Designing a nanobody against isochorismatase

The binder covers a largely helical patch of isochorismatase, where exposed valine, leucine, phenylalanine and methionine side chains form a greasy surface bordered by polar and charged residues. Every structure and binding effect described here is a prediction, and none comes from a measurement.

Target sequence: MSQGKLIYDIADFYAEIAAILRITTEELAEFESPQEAGVDSVRLLTLSEKWRKRGIDVSFMELAERPGFTAWWELLSARMPVTECEHP

Starting nanobody (VHH): QVQLVESGGGLVQAGGSLRLSCAASGYISDDYDYGWFRQAPGKEREGVAAMLTKLGKLLYADSVKGRFTISRDKGKNTVYLQMDSLKPEDTATYYCAAIINFGGPGGEMQWGQGTQVTVSS

This is the structural model for those sequences.
Amino acid sequence: MSQGKLIYDIADFYAEIAAILRITTEELAEFESPQEAGVDSVRLLTLSEKWRKRGIDVSFMELAERPGFTAWWELLSARMPVTECEHP
Amino acid sequence: QVQLVESGGGLVQAGGSLRLSCAASGYISDDYDYGWFRQAPGKEREGVAAMLTKLGKLLYADSVKGRFTISRDKGKNTVYLQMDSLKPEDTATYYCAAIINFGGPGGEMQWGQGTQVTVSS
């Protein structure tokens, strides 16, 4: 049984991006987009793989064509699984 | 700026093959990544294959894995998509894109104009 995170929220999203860039979430907040903040192909692939392992089925190519943090969060939010383990 | 022109689309029967070409001209960086995307009527555009140049890595959508192959002829500045074992579900307009890894709001993608692929049953 996948014991995934019960709630993956927007704070987790920003924290994960900040971590892969090795900056703080305060520093990340200064940028308009993940790409402007320094998310390159290597980091983008890593993020997409991490999110897919969490059950959020987003791809490198879907993220690459979307502008900014808001579009990324909307995509992730739409792909989040409903886990039946949360509601026994 | 890089300019991309796709060719090689057409009508083909299910089980057949097509090879799409994406000729690049203008400013071309060895650091660009390349991708093929497709959009069927009434559907969102989806990524099909990508070539991550710095990583030396090829990515494929699960729906085309094992059937499609992305490749590049650096001498001709051309990226290819070999499509084998085609299915009616592969019917779409196919776009080539250069994925530019420099900063700038909204991500940096340069797109071709698209080529139609129609797979009949």

Residues are numbered sequentially along each chain, not by an antibody scheme. Of the binder's three variable loops, CDR2 supplies most of the initial hydrophobic contact, setting A50, L52, L55 and L59 against the patch formed by target V42, L45, F60 and M61. In the binder's framework, F37 meets target M61 and E65, while R45 and D62 form salt bridges with target E65 and R52, respectively. Each step makes a mutation in the parent, the best design so far.

Step 1. How does binding shift, if at all, with L52W in the binder's CDR2? Prediction: It shifts sharply downward. Binder L52 rests against target F60, and with tryptophan the complex has no reliable pose. Both side chains are hydrophobic, so the likely difficulty is fitting a broad double ring where a leucine sits. The parent keeps L52.

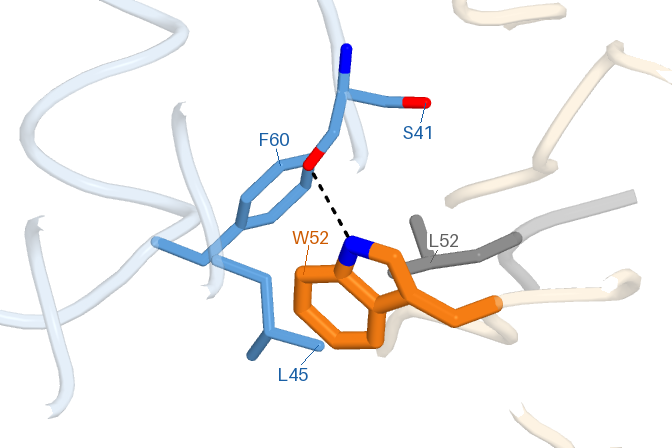
L52W is shown with the old side chain in gray, the new one in orange, and target S41, L45 and F60 in blue. In every panel, a dashed line is a polar contact in that particular model; the text counts only contacts that most of the models share.

Step 2. Is P105N, in the binder's CDR3, an improvement on the parent? Prediction: No, the two are roughly equal. The proline only grazes target S33, and the asparagine finds no lasting partner. In this parent there appears to be little contact to lose at this position, and the mutation is not carried forward.

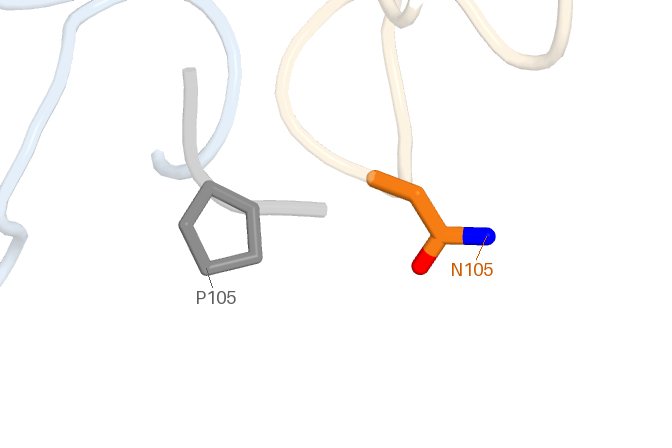
P105N is shown with the old binder laid onto the new pose and no target residue near enough to draw.

Step 3. Is L55E, in CDR2, likely to make the binder stickier toward the target? Prediction: No, likely far less sticky. Binder L55 lies against target V42, whereas the glutamate variant cannot be placed with confidence. A valine offers nothing to compensate a charge drawn out of water, which may explain the loss. The parent stands.

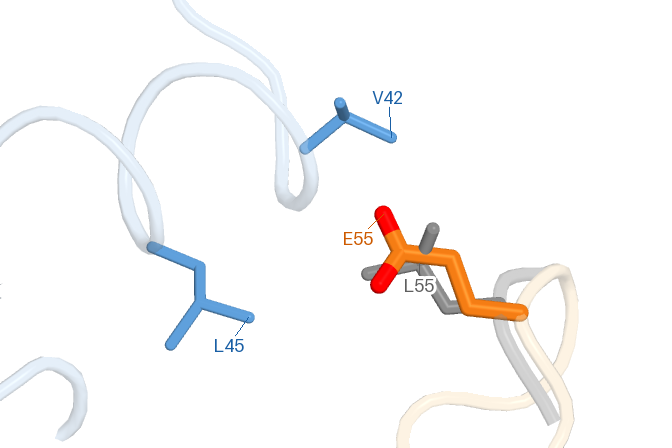
L55E is laid onto the parent's pose beside target V42 and L45.

Step 4. Does A50P, in the binder's CDR2, leave binding unchanged? Prediction: No, binding goes down a long way. The small alanine sits against target M61, and no convincing complex emerges with proline. Proline restricts the backbone and removes its amide hydrogen, so it may distort the segment that presents CDR2 to the target. Alanine stays.

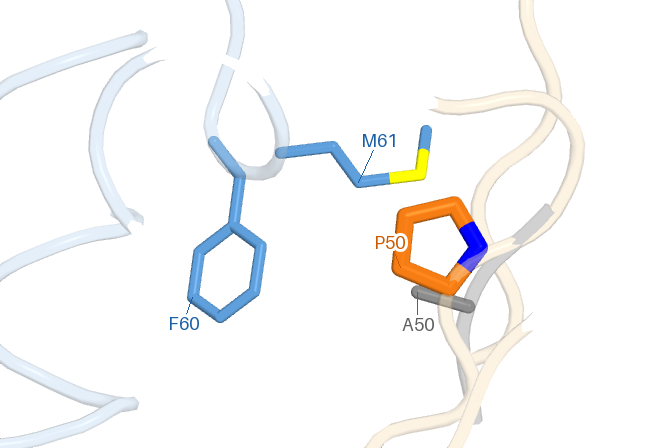
A50P is laid onto the parent's pose near target F60 and M61.

Step 5. Does L52E, in CDR2, hurt the binder's binding? Prediction: Yes, it hurts badly. The leucine's contact with target F60 gives way to an uncertain pose, and the mutation is dropped. Taken with step 1, this suggests that the position needs both nonpolar character and moderate size, since glutamate lacks the first and tryptophan the second.

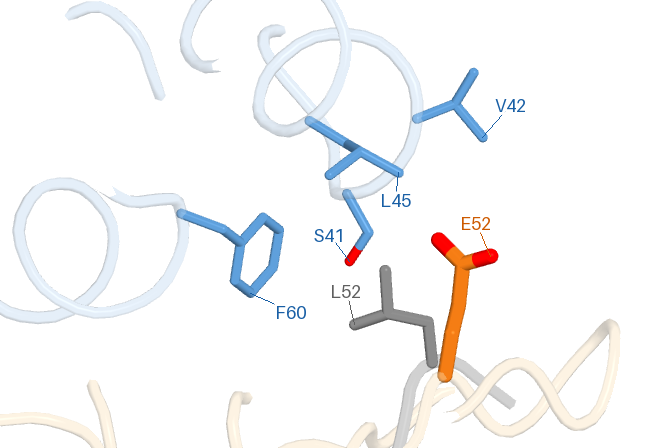
L52E is laid onto the parent's pose among target S41, V42, L45 and F60.

Step 6. Is D33G, in the binder's CDR1, worth making? Prediction: Probably not, as binding is expected to fall. Binder D33 forms a hydrogen bond with target S41, and the glycine variant has no dependable pose. Glycine removes the bonding side chain and loosens the backbone, and either change could contribute. The parent retains D33.

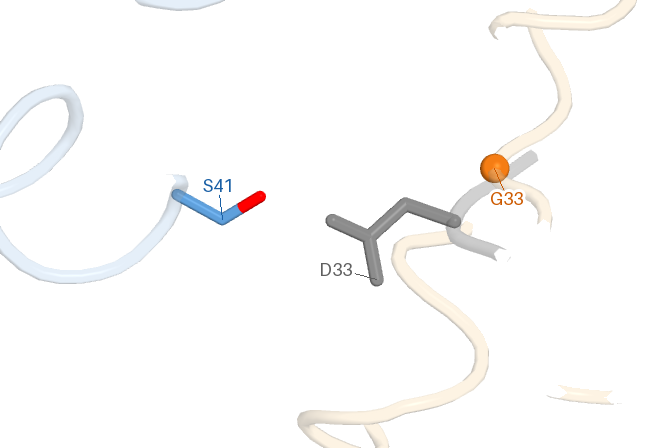
D33G is shown beside target S41.

Step 7. Which way does binding shift, if at all, with L55I in the binder's CDR2? Prediction: It shifts strongly upward. Isoleucine touches target V42 as leucine does, and the contact changes appear elsewhere. Binder N101 now leans on target Q35, while binder F102 gains a backbone-to-backbone hydrogen bond with Q35 and a contact with target F60. The bond from binder D33 to target S41 is lost. Unlike glutamate, isoleucine keeps the position greasy, and its branch nearer the backbone may seat the binder in a way that suits CDR3. The L55I variant becomes the parent.

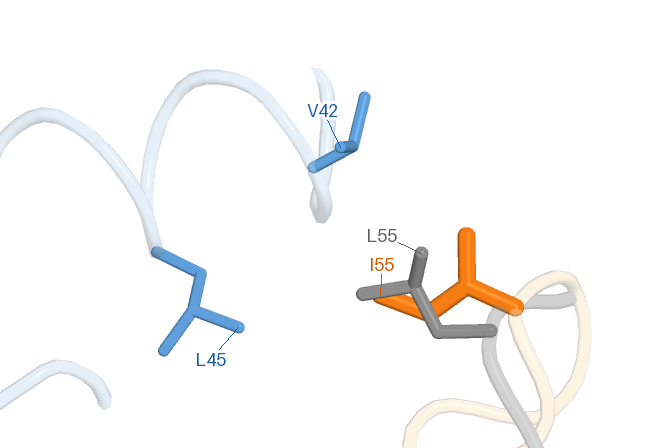
L55I is shown with target V42 and L45.

Step 8. Does Y34F, in the binder's CDR1, improve on the parent? Prediction: No, it is a large move backward. Neither ring holds steady contact with the target, yet binder F102 loses its backbone bond to target Q35 and its contact with target F60, while binder D33 regains target S41. The tyrosine hydroxyl may support the loops from within the binder. Y34 is kept.

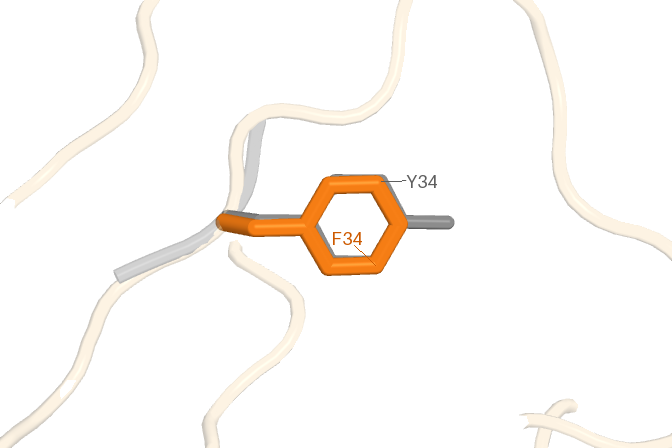
Y34F is shown with no target residue close enough to draw.

Step 9. Is M109L, in CDR3, likely to make the binder stickier? Prediction: No, likely much less sticky. Binder M109 lies along target E65, but the leucine variant has no trustworthy placement. A slender, flexible methionine can follow the carbon stem of a glutamate, and a branched side chain may fit less well. The mutation is discarded.

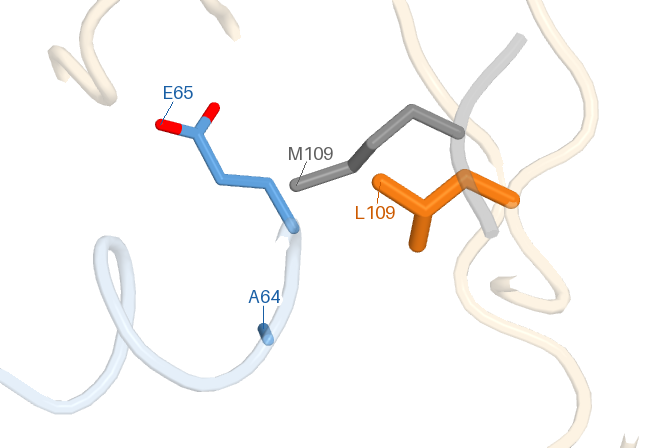
M109L is shown beside target A64 and E65.

Step 10. Does N101R, in the binder's CDR3, leave binding unchanged? Prediction: No, binding drops steeply. Asparagine nestles against target Q35, which arginine only brushes. The hydrogen bond between binder D33 and target S41 returns without rescuing the design. A long, charged side chain seems a poor substitute for a compact amide here, and N101 remains.

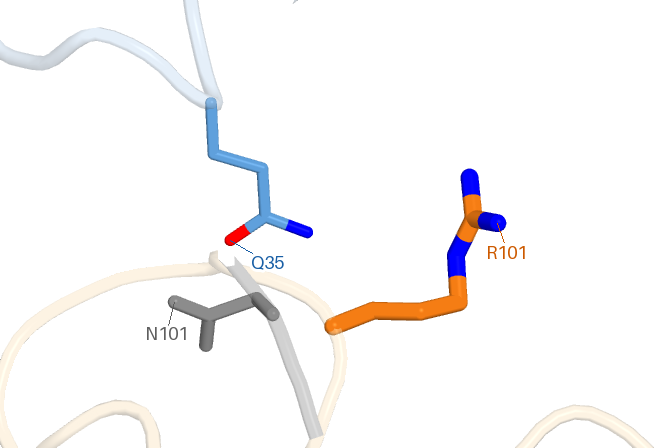
N101R is shown next to target Q35.

Step 11. Does L59F, in the binder's CDR2, hurt binding? Prediction: Yes, severely. Binder L59 fits against target L45 and F60, and with phenylalanine the pose becomes unreliable. An aromatic ring can be a good partner for another ring, but here it is probably too wide or rigid for the space. The parent is unchanged.

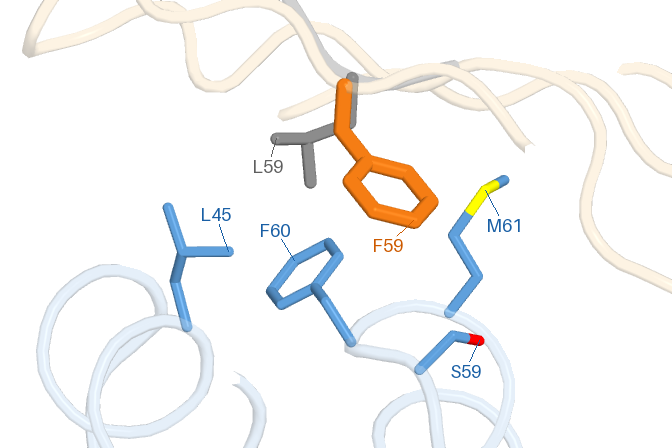
L59F is shown among target L45, S59, F60 and M61.

Step 12. What about P105K in the binder's CDR3: is it worth it? Prediction: Probably not, since a large fall in binding is expected. In this parent, P105 skims target Q35 and P67, and lysine leaves no credible pose. Those faint contacts do not explain the loss. Asparagine is tolerated in step 2, so lysine's length or charge may be responsible, or proline may matter more in the present parent. P105 stays.

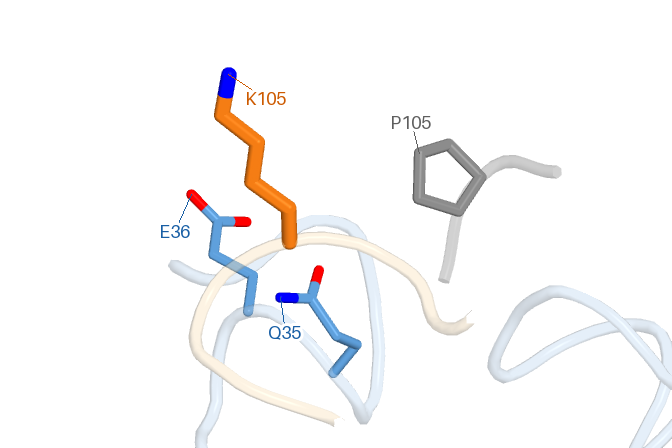
P105K is laid onto the parent's pose near target Q35 and E36.

Step 13. How does binding shift, if at all, with G104Y in the binder's CDR3? Prediction: It shifts downward. Glycine lightly touches target S33, Q35, P67 and G68, while tyrosine keeps only a faint contact with Q35. Binder N101 comes away from Q35, and binder F102 loses its backbone bond there and its contact with target F60, although binder D33 recovers target S41. The loop may need glycine's smallness or flexibility to lie close, and the mutation is set aside.

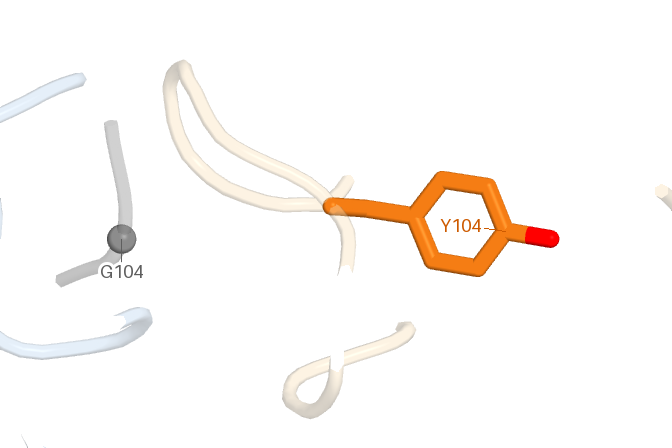
G104Y is shown with the old binder laid onto the new pose and no target residue within drawing range.

Step 14. Would M109I, in the binder's CDR3, be an improvement on the parent? Prediction: No, it is a major setback. Isoleucine still meets target E65, but the backbone bonds from binder F102 to target Q35 and from binder G103 to target G68 disappear, as does the contact of F102 with target F60. Binder D33 again bonds to target S41. With leucine also disfavored, branching at this position plausibly disturbs the rest of CDR3. Methionine is retained.

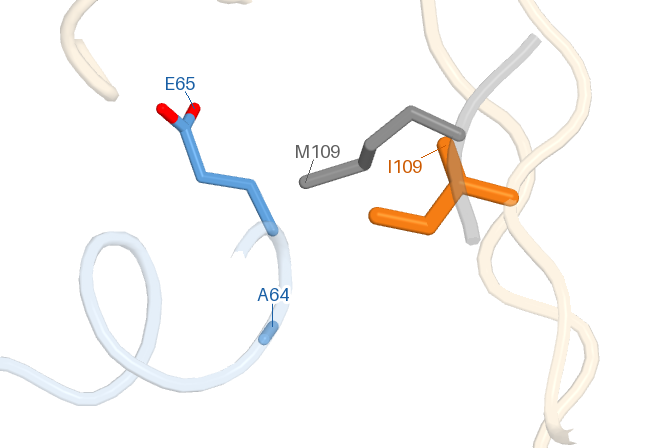
M109I is shown with target A64 and E65.

Step 15. Is E108R, in CDR3, likely to make the binder stickier toward the target? Prediction: Yes, likely stickier. Glutamate rests on target P67, whereas arginine has no persistent target contact, and the pose shifts. Binder A50 and I99 gain contact with target F60, and binder D33 bonds to target S41. In exchange, binder N101 leaves target Q35, and binder F102 gives up its backbone bond to Q35 and its contact with S41. The benefit may come from fuller coverage of F60, or from reversing a negative charge near an acidic target. This variant, carrying L55I and E108R, becomes the parent.

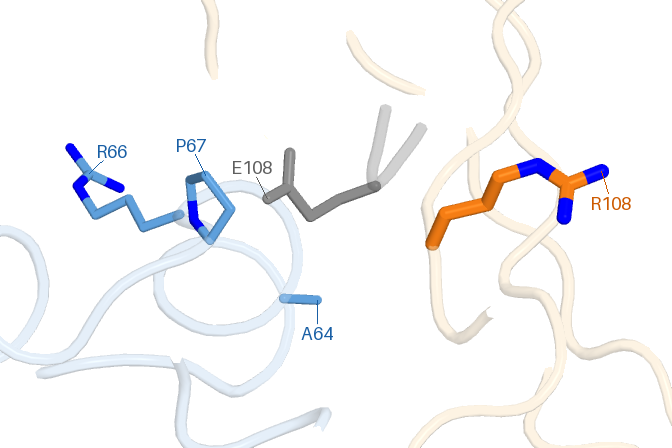
E108R is shown near target A64, R66 and P67.

Step 16. Does L59I, in the binder's CDR2, leave binding unchanged? Prediction: Yes, essentially unchanged. Isoleucine preserves the leucine's contacts with target L45 and F60. Set beside step 11, this suggests that the site accepts a differently branched side chain of the same size more readily than a larger ring. With no clear gain, the parent keeps L59.

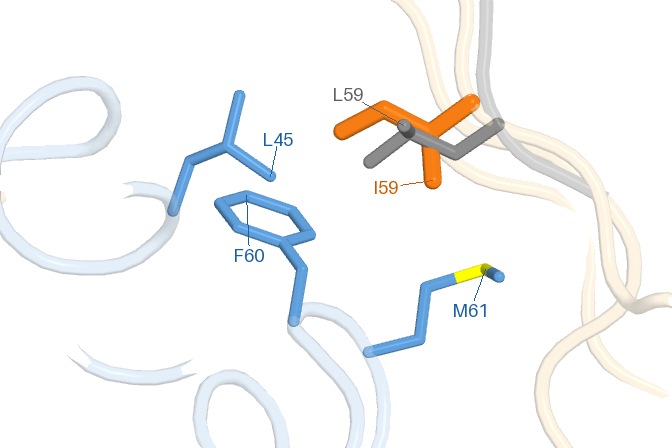
L59I is shown against target L45, F60 and M61.

Step 17. Does G103F, in the binder's CDR3, hurt binding? Prediction: Yes, it hurts greatly. In the parent, the backbone of G103 forms hydrogen bonds with the backbone of target Q35 and V39, and the variant has no well-defined pose. Such a close approach probably leaves no room for a bulky side chain. Glycine stays.

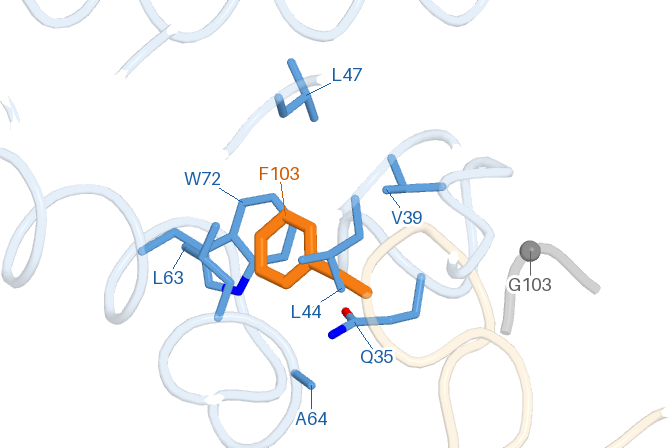
G103F is laid onto the parent's pose among target Q35, V39, L44, L47, L63, A64 and W72.

The best design overall carries L55I and E108R. It is predicted to bind far better than the starting nanobody, with moderate confidence in its modelled interface.

Final sequence: QVQLVESGGGLVQAGGSLRLSCAASGYISDDYDYGWFRQAPGKEREGVAAMLTKIGKLLYADSVKGRFTISRDKGKNTVYLQMDSLKPEDTATYYCAAIINFGGPGGRMQWGQGTQVTVSS

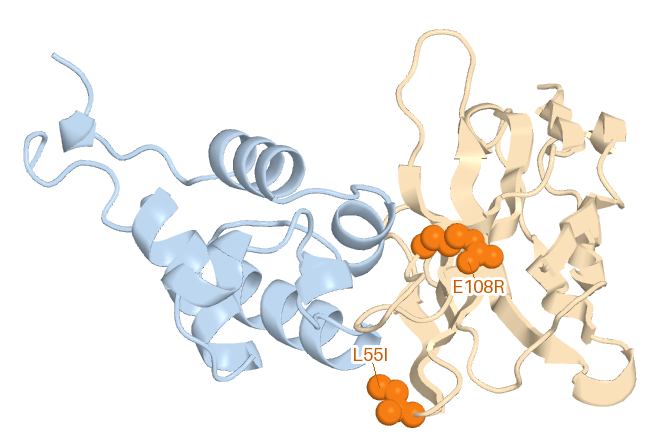
The whole final complex is shown with the target in pale blue, the binder in pale orange, and the side chains from L55I and E108R as orange spheres.

What does this target want from a binder? The predictions favor modestly sized nonpolar side chains over its hydrophobic patch. Binder A50 meets target F60 and M61, binder L52 and L59 share target L45 and F60, and binder I99 adds further cover on F60. Isoleucine is strongly preferred at binder position 55, against target V42, while leucine and isoleucine serve about equally at position 59.

Around that core, the predictions favor a closely fitting CDR3. Binder G103 bonds to the target backbone, binder F102 contacts target Q35, D40, L44 and A64, and the unbranched binder M109 lies against target A64 and E65. Framework residues F37, R45 and W111 also engage target E65, though no step tests them. Aspartate is favored over glycine at binder position 33, but its bond to target S41 appears in better and worse variants alike and is a poor guide by itself.

The predictions argue against negative charge at binder positions 52 and 55, aromatic bulk at 52, 59, 103 and 104, proline at 50, branching at 109, arginine at 101 and lysine at 105. They also favor tyrosine at binder position 34 and arginine at 108, neither of which steadily touches the target, so a side chain is best judged by its modelled effect on the whole interface as well as by its own contacts.